Tuning a helical minibinder against a Hymenobacter GldM-domain protein

An arginine stands out at this site, lying between a second arginine and a proline in a loop that continues through a run of nonpolar residues. Nearby strands offer a mixture of charged side chains and leucines. The target is a gliding motility-associated protein GldM C-terminal domain-containing protein from Hymenobacter, and the binder was a 64-residue miniprotein. All structures and binding changes described here were computed, and none was checked by experiment.

Target sequence: MKKLLLPLALLSTEWASAQTACPVPQLKVFHNEQEISATGSPMVPTVTLKLTNDPACATPVSYQIKKAEMALIRGRRPVLPARLIQGSEVDMTSFAKYAQPGDRIYIEVLDMVATTAGSQAKPYQMVPEQNIHLNWVLTK

Starting binder: SEYNDEELEKRIEMYKEYLEEMEEELEEAEDDDEEEGEEELEYLREIYESFKRIYERRKRRRAQ

A model of the two together, with the target as the first chain:
Amino acid sequence: MKKLLLPLALLSTEWASAQTACPVPQLKVFHNEQEISATGSPMVPTVTLKLTNDPACATPVSYQIKKAEMALIRGRRPVLPARLIQGSEVDMTSFAKYAQPGDRIYIEVLDMVATTAGSQAKPYQMVPEQNIHLNWVLTK
Amino acid sequence: SEYNDEELEKRIEMYKEYLEEMEEELEEAEDDDEEEGEEELEYLREIYESFKRIYERRKRRRAQ
């Protein structure tokens, strides 16, 4: 049997059909329910990470972060071991002690679930090209 | 929580790239502080090796 090409074709089609109908969500950062500016905001003692629908999404999807990574970057490289975050609430104390103005906090979503109206939450298939992340530039 | 295998593979590649970039910068450095650059390089190498050790340990356990 020399028909090994059939499984490869099936793999490519099923990858494309597993997600929501919307573009990947946008990651945003909040302190006390107020969105902070990623282009320049001071350090705060706590943040909440949220995923919001892309504006082009016609049908809203609810997202819940299961795992994220947060790193403190100075110049071109991290200056502390990255933190793994379970959920969306983050105590910033360990970074706040070391951070300086001009540093940036890199946040990447590693795992999440998506809920479309009328359906149960499903794991979201993370693809390399659609890496959901945010760079928060610290002031003061 | 912990990195899964795919996340570890990505981190290993990320830190390999950081190391390659830093090595190039140190080779091109003029009279700048090479001692600080070498300390940063060693720090990045330790993180890279830490991720590799975790990944290789998981591969050995999975093979048993």

In the starting model, the binder's N-terminal loop and the beginning of helix 1 met the target's strands around Lys67, Glu69, Leu84, Glu108 and Leu110. The rest of helix 1, together with helix 2, lay against the target loop at Arg76, Arg77, Pro78 and Val79. Replacements always refer to the binder, and each mutant was compared with the parent, meaning the best design up to that point.

The first mutant, R11K/Y18K/E40Y, was predicted to bind far worse, and it could not be placed reliably on the target. In helix 1 of the parent, Arg11 had paired with the target's Glu69 and Glu108, and Tyr18 had rested on Arg77 and Pro78. Glu40, in helix 2, had formed a salt bridge with Arg77. Removing an acid beside that arginine while introducing a lysine was plausibly costly, though the replacements cannot be judged separately.

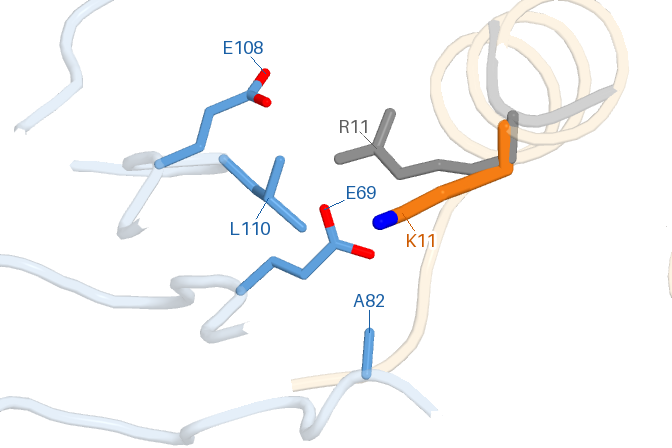
R11K superposed on the parent's pose near Glu69 and Glu108, with the old side chain gray, the new one orange and target residues blue. Here and below, any dashes link polar atoms that lie close in one sampled model; the description keeps to bonds found in a majority of the models.

S1E/Y3M, in the N-terminal loop, gave a large predicted loss and no dependable model of the complex. Ser1 had only grazed the target, whereas Tyr3 had hydrogen-bonded to the target's Glu69 and lain against Leu84 and Leu110. Methionine keeps the hydrophobicity but lacks the ring and hydroxyl, making it the likelier culprit.

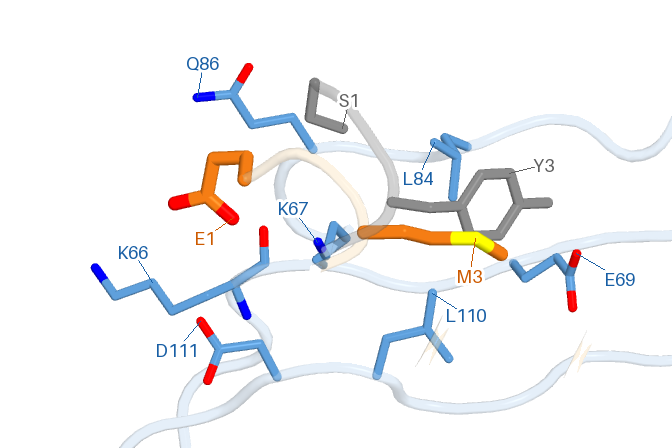
Y3M and S1E superposed on the parent's pose, with the target's Lys67, Glu69, Leu84 and Leu110.

Y15I/Y43H was strongly disfavored by the calculation, which left the binding mode uncertain. Tyr15 in helix 1 had covered the target's Pro78, and Tyr43 in helix 2 had leaned on Val79. Aromatic faces stack well on proline, which isoleucine cannot imitate, and histidine is a smaller, more polar partner for valine. Either could have mattered.

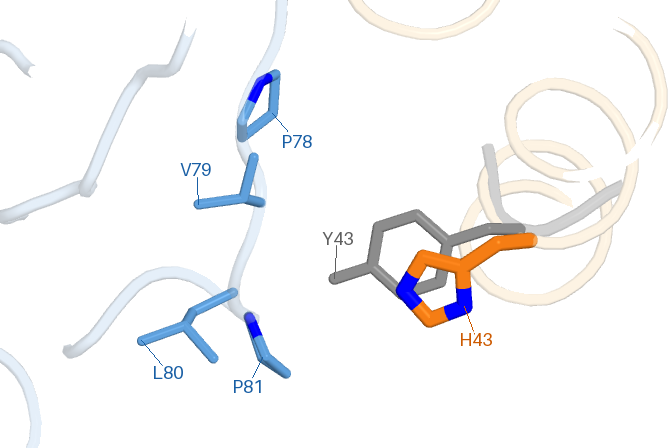
Y43H superposed on the parent's pose beside target residues Pro78 to Pro81.

R11K/L44Y was predicted to bind better and became the parent. Lys11 kept the salt bridge to the target's Glu69 but gave up Glu108. In helix 2, Tyr44 lay against Arg77 as the leucine had, and added a hydrogen bond to the backbone of Pro78. The binder's acids also rearranged, with Glu21 engaging Arg76 and Arg77 while Glu40 let go of Arg77. The new bonds may explain the gain, and Lys11 alone now seemed unlikely to have sunk the first mutant.

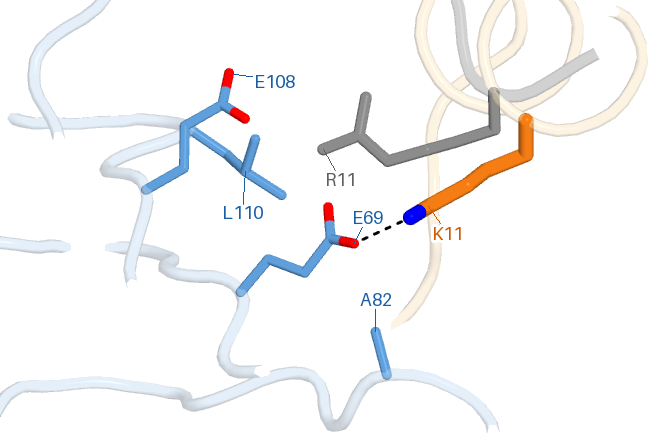
R11K with the target's Glu69, Ala82, Glu108 and Leu110.

For E7R/E36A/Y43F, predicted affinity was much lower, and no convincing complex emerged. Glu7 in helix 1 had paired with the target's Lys67 and touched Leu110, so arginine there would put like charges together. That is the most obvious suspect, since Glu36 had no lasting target contact and Tyr43 now only skimmed the target loop.

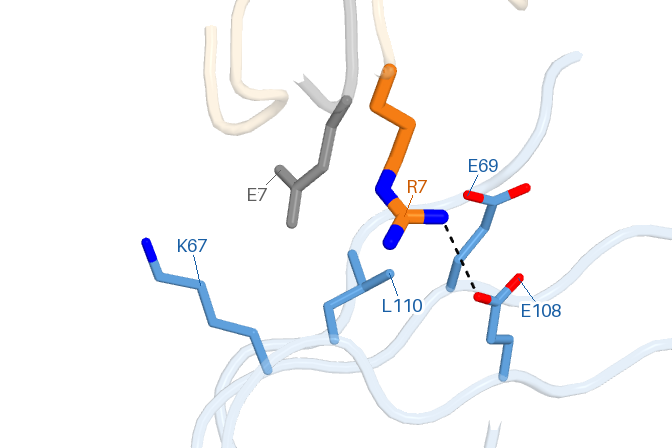
E7R with the target's Lys67, Glu69, Glu108 and Leu110.

Y3E/K10E/K11Q sharply reduced predicted binding and left the binder without a well-defined position. Tyr3 had lain across the target's Glu69, Leu84 and Leu110, while Lys10 had paired with Glu108 and Lys11 with Glu69. The mutant removed both positive charges and brought acids toward an acidic patch, so repulsion probably compounded the loss of the ring.

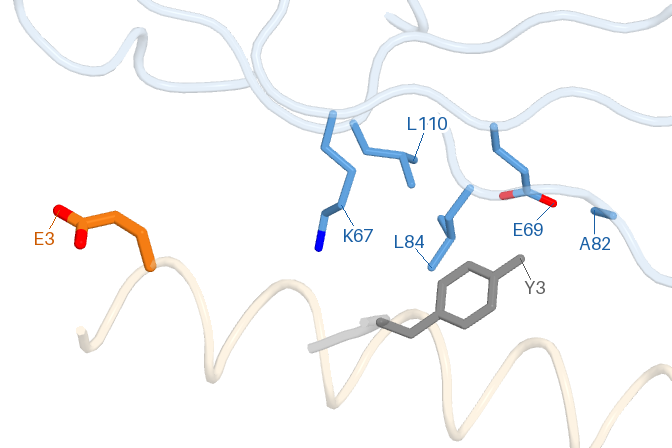
Y3E superposed on the parent's pose, with the target's Lys67, Glu69, Leu84 and Leu110.

E2Q/Y43N/Y44D was also predicted to bind far worse, with no trustworthy placement. Glu2 had bonded to the target's Lys67 through backbone, an interaction glutamine could in principle keep. Tyr43 had brushed the loop, and Tyr44 had contacted Arg77 and Pro78. Short polar side chains at both helix 2 positions probably left that loop poorly covered, even though aspartate complements arginine in charge.

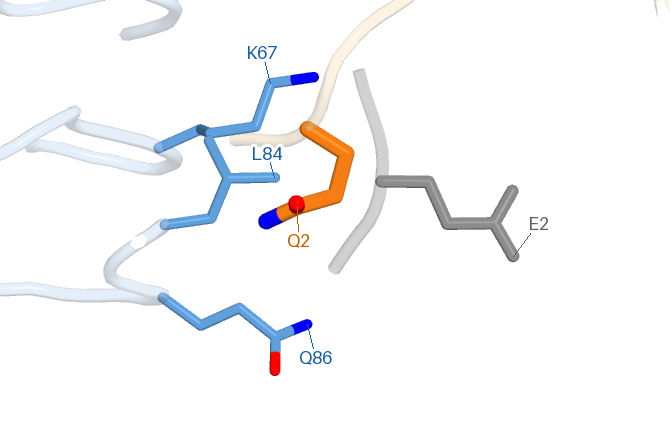
E2Q superposed on the parent's pose near the target's Lys67, Leu84 and Gln86.

With K11F/Y15M/I47L, the predicted loss was large and the docking unreliable. Phenylalanine could not replace the salt bridge from Lys11 to the target's Glu69. Tyr15 had been in light contact with Pro78, Leu80 and Pro81, and Ile47 in helix 2 had rested on Pro81. The lost charge pair is a reasonable explanation, but altered packing on the prolines may have contributed.

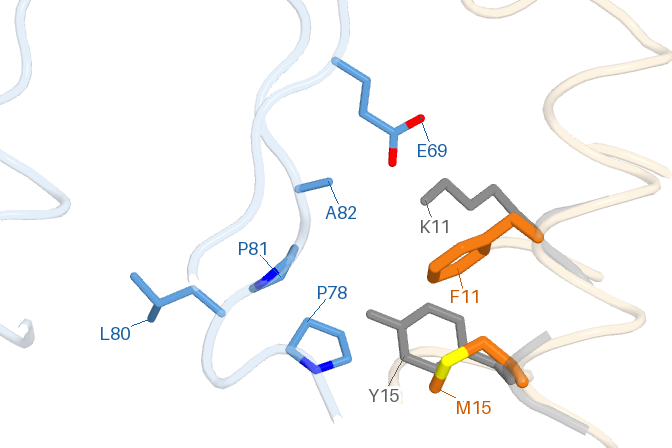
K11F and Y15M superposed on the parent's pose, with the target's Glu69, Pro78, Leu80 and Pro81.

E2G/M22V/Y43F was favored by the calculation and was carried forward. Gly2 preserved the backbone hydrogen bond to the target's Lys67, and Val22 in helix 1 took over the methionine's contact with Arg77. Phe43 settled onto Val79, Leu80 and Pro81, which the tyrosine had only brushed, and a ring without a hydroxyl may suit that nonpolar stretch. The binder's Glu40 regained Arg77, while Glu21 lost Arg76. No single replacement can be credited, but Phe43 was evidently tolerated, strengthening the earlier suspicion of E7R.

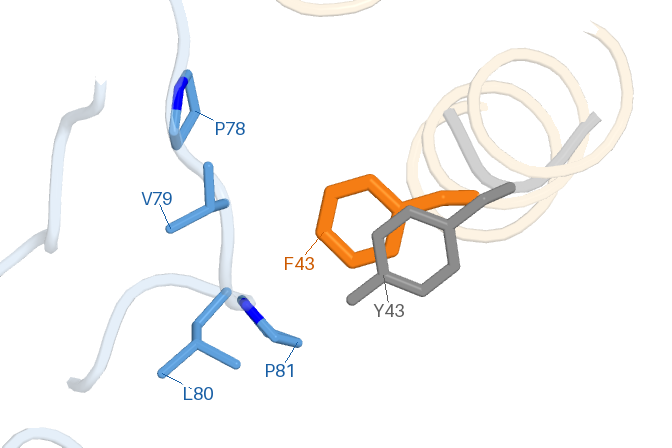
Y43F beside the target's Pro78, Val79, Leu80 and Pro81.

K11N/E21W/E25W had a far lower predicted affinity, and its complex could not be modelled with confidence. Each replacement removed a charged partner from helix 1: Lys11 for the target's Glu69, Glu21 for Arg77, and Glu25 for Arg76 and Arg77. Tryptophan can stack on arginine, but here it apparently did not make up for the missing salt bridges.

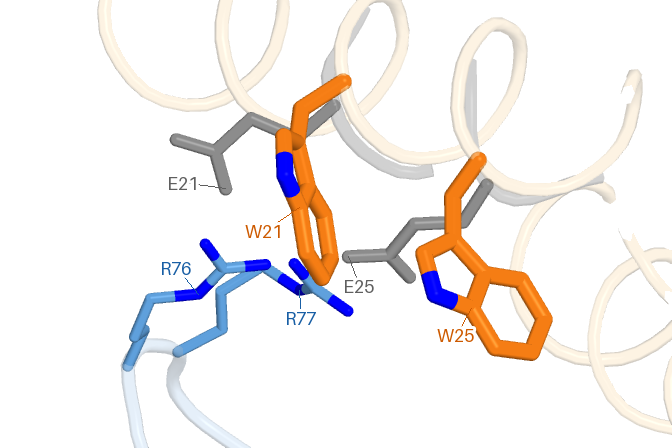
E21W and E25W superposed on the parent's pose next to the target's Arg76 and Arg77.

E27K/Y44L/I47M gave a predicted gain and became the new parent. Position 27 in helix 1 made no persistent target contact with either side chain. Restoring Leu44 sacrificed the hydrogen bond to the target's Pro78 and left only a glancing contact with Arg77. Met47, however, packed against Pro81, which Ile47 by then scarcely reached. The longer, flexible side chain may have more than repaid the loss, and the Tyr44 hydrogen bond was clearly dispensable in this setting.

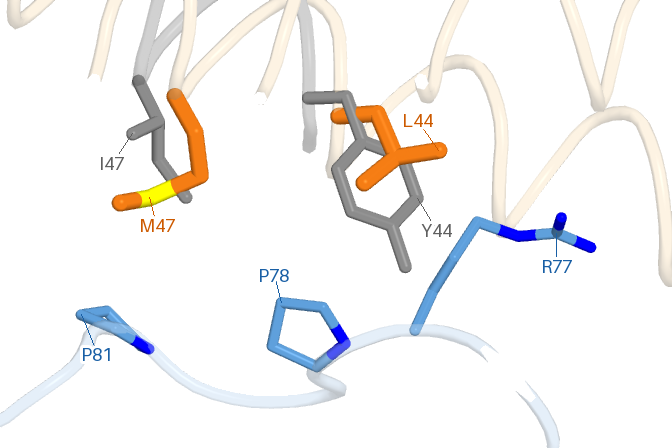
Y44L and I47M with the target's Arg77, Pro78 and Pro81.

L44Y/S50K was predicted to bind worse and was set aside. Tyr44 recovered its contact with the target's Arg77 and its bond to the Pro78 backbone, but the binder's Val22 lost its hold on Arg77. Position 50 in helix 2 stayed clear of the target. The tyrosine may have traded one contact for another, although an indirect effect of Lys50 cannot be excluded.

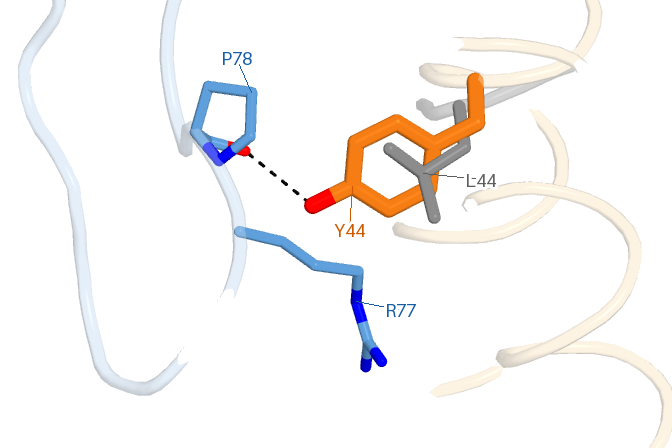
L44Y with the target's Arg77 and Pro78.

K10R/E17G/L44Y left predicted binding essentially unchanged, so the parent was kept. Arg10 formed a salt bridge with the target's Glu108, which Lys10 no longer held, and Tyr44 again engaged Arg77 and Pro78. Position 17 had no steady partner before or after. Glycine tends to destabilize a helix and may have offset the additions, but the contacts alone do not explain the lack of gain.

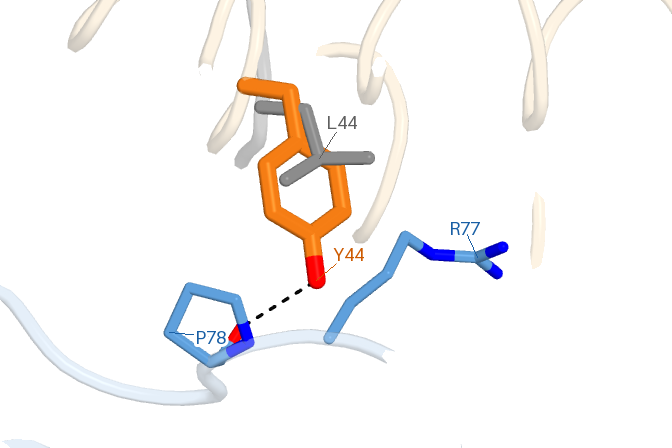
L44Y shown against Arg77 and Pro78 of the target.

Y3K/Y15M/E21V was heavily disfavored by the calculation, and the binder adopted a different pose. Tyr3 had hydrogen-bonded to the target's Glu69 and lain on Leu84, and Tyr15 had covered Pro78, but neither Lys3 nor Met15 kept a stable contact. Val21 touched Arg77 without the glutamate's salt bridge. The tyrosines may help fix the binder's orientation, and a lysine did not find Glu69 merely by carrying the opposite charge.

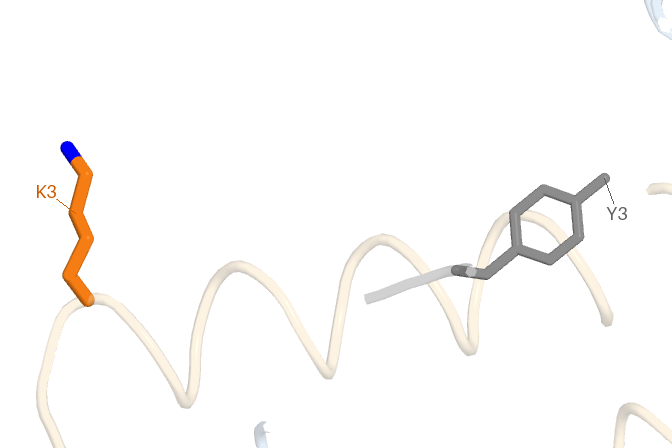
Y3K with the old binder superposed on the new pose, and no target residue near enough to be drawn.

For N4D/E25R, predicted binding fell steeply and no credible arrangement was found. Asn4 in the N-terminal loop had made only a marginal contact with the target's Lys67. Glu25 had bridged Arg76 and Arg77, so reversing its charge probably turned attraction into repulsion.

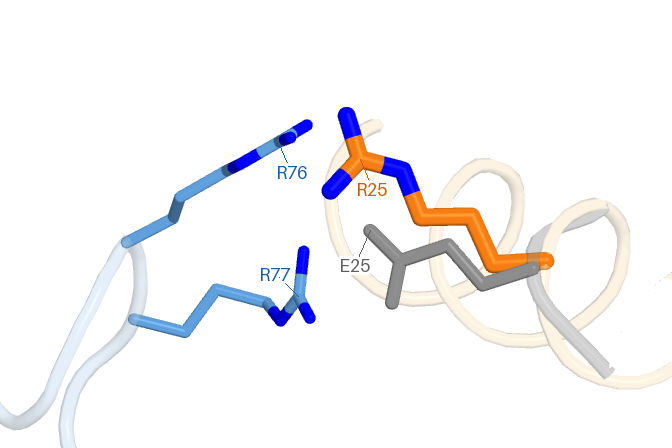
E25R superposed on the parent's pose by the target's Arg76 and Arg77.

E25S/E40Y was predicted to bind much worse, again without a settled binding mode. Glu25 had paired with the target's Arg76 and Arg77 from helix 1, and Glu40 with Arg77 from helix 2. Neither replacement introduced a positive charge, which suggests that simply withdrawing these acids was damaging.

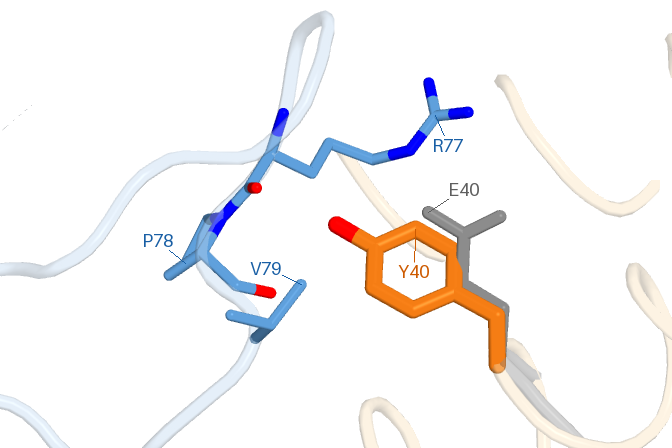
E40Y superposed on the parent's pose, with the target's Arg77, Pro78 and Val79.

G2E/E7Q/F43M produced a large predicted loss. Glu2 lay against the target's Lys67 and Leu84 in place of the glycine's backbone hydrogen bond, and Gln7 exchanged the Lys67 salt bridge for a hydrogen bond to the Leu110 backbone. Met43 kept the phenylalanine's contacts with Val79, Leu80 and Pro81, and the binder's Glu6 picked up the target's Pro128. Losing the polar grip on Lys67 is a plausible cause, though the contacts do not fully account for so large a drop.

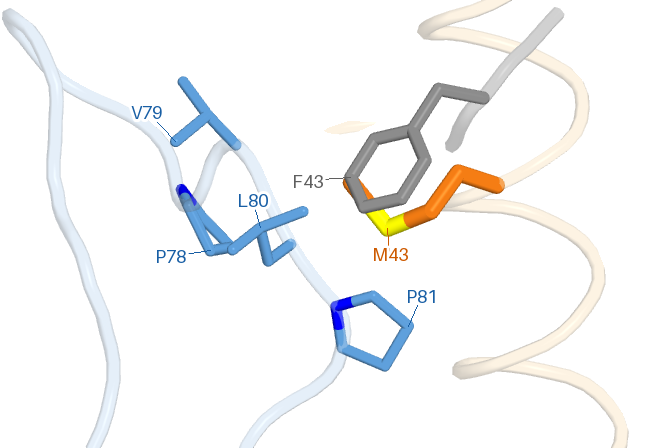
F43M beside target residues Pro78 to Pro81.

The best design overall was therefore the E27K/Y44L/I47M mutant. Relative to the start it carried E2G/R11K/M22V/E27K/Y43F/I47M, with position 44 back at leucine. It was predicted to bind far better than the starting design, and its interface was modelled with confidence.

Final binder: SGYNDEELEKKIEMYKEYLEEVEEELKEAEDDDEEEGEEELEFLREMYESFKRIYERRKRRRAQ

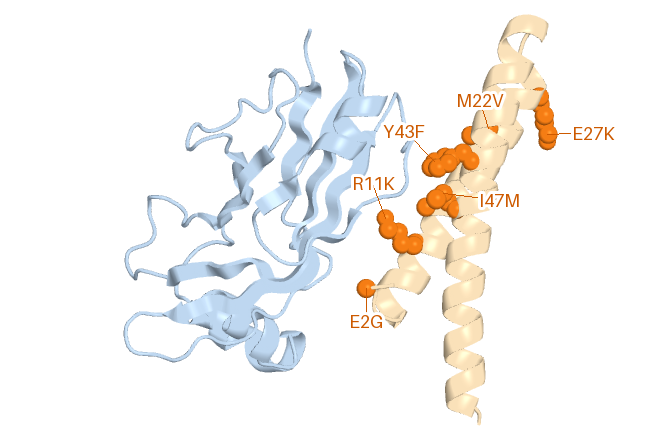
The whole final complex, with the target pale blue, the binder pale orange and side chains that differ from the start as orange spheres.

Because replacements came in groups, the preferences at individual positions are inferences. At the target's strands, the predictions favor a backbone hydrogen bond from binder position 2 and an acid at 7 for Lys67, a tyrosine at 3 spanning Glu69 and Leu84, and a basic residue at 11 for Glu69. Around the target's Arg76 and Arg77, they favor glutamates at binder positions 21, 25 and 40, with a nonpolar side chain at 22. Along the target's Pro78 to Pro81, they favor tyrosines at 15 and 18, phenylalanine at 43 and methionine at 47, while leucine suffices at 44. The changes to avoid are neutralizing or reversing the paired charges, removing the rings at 3, 15 and 18, and facing the nonpolar part of the loop with small polar side chains.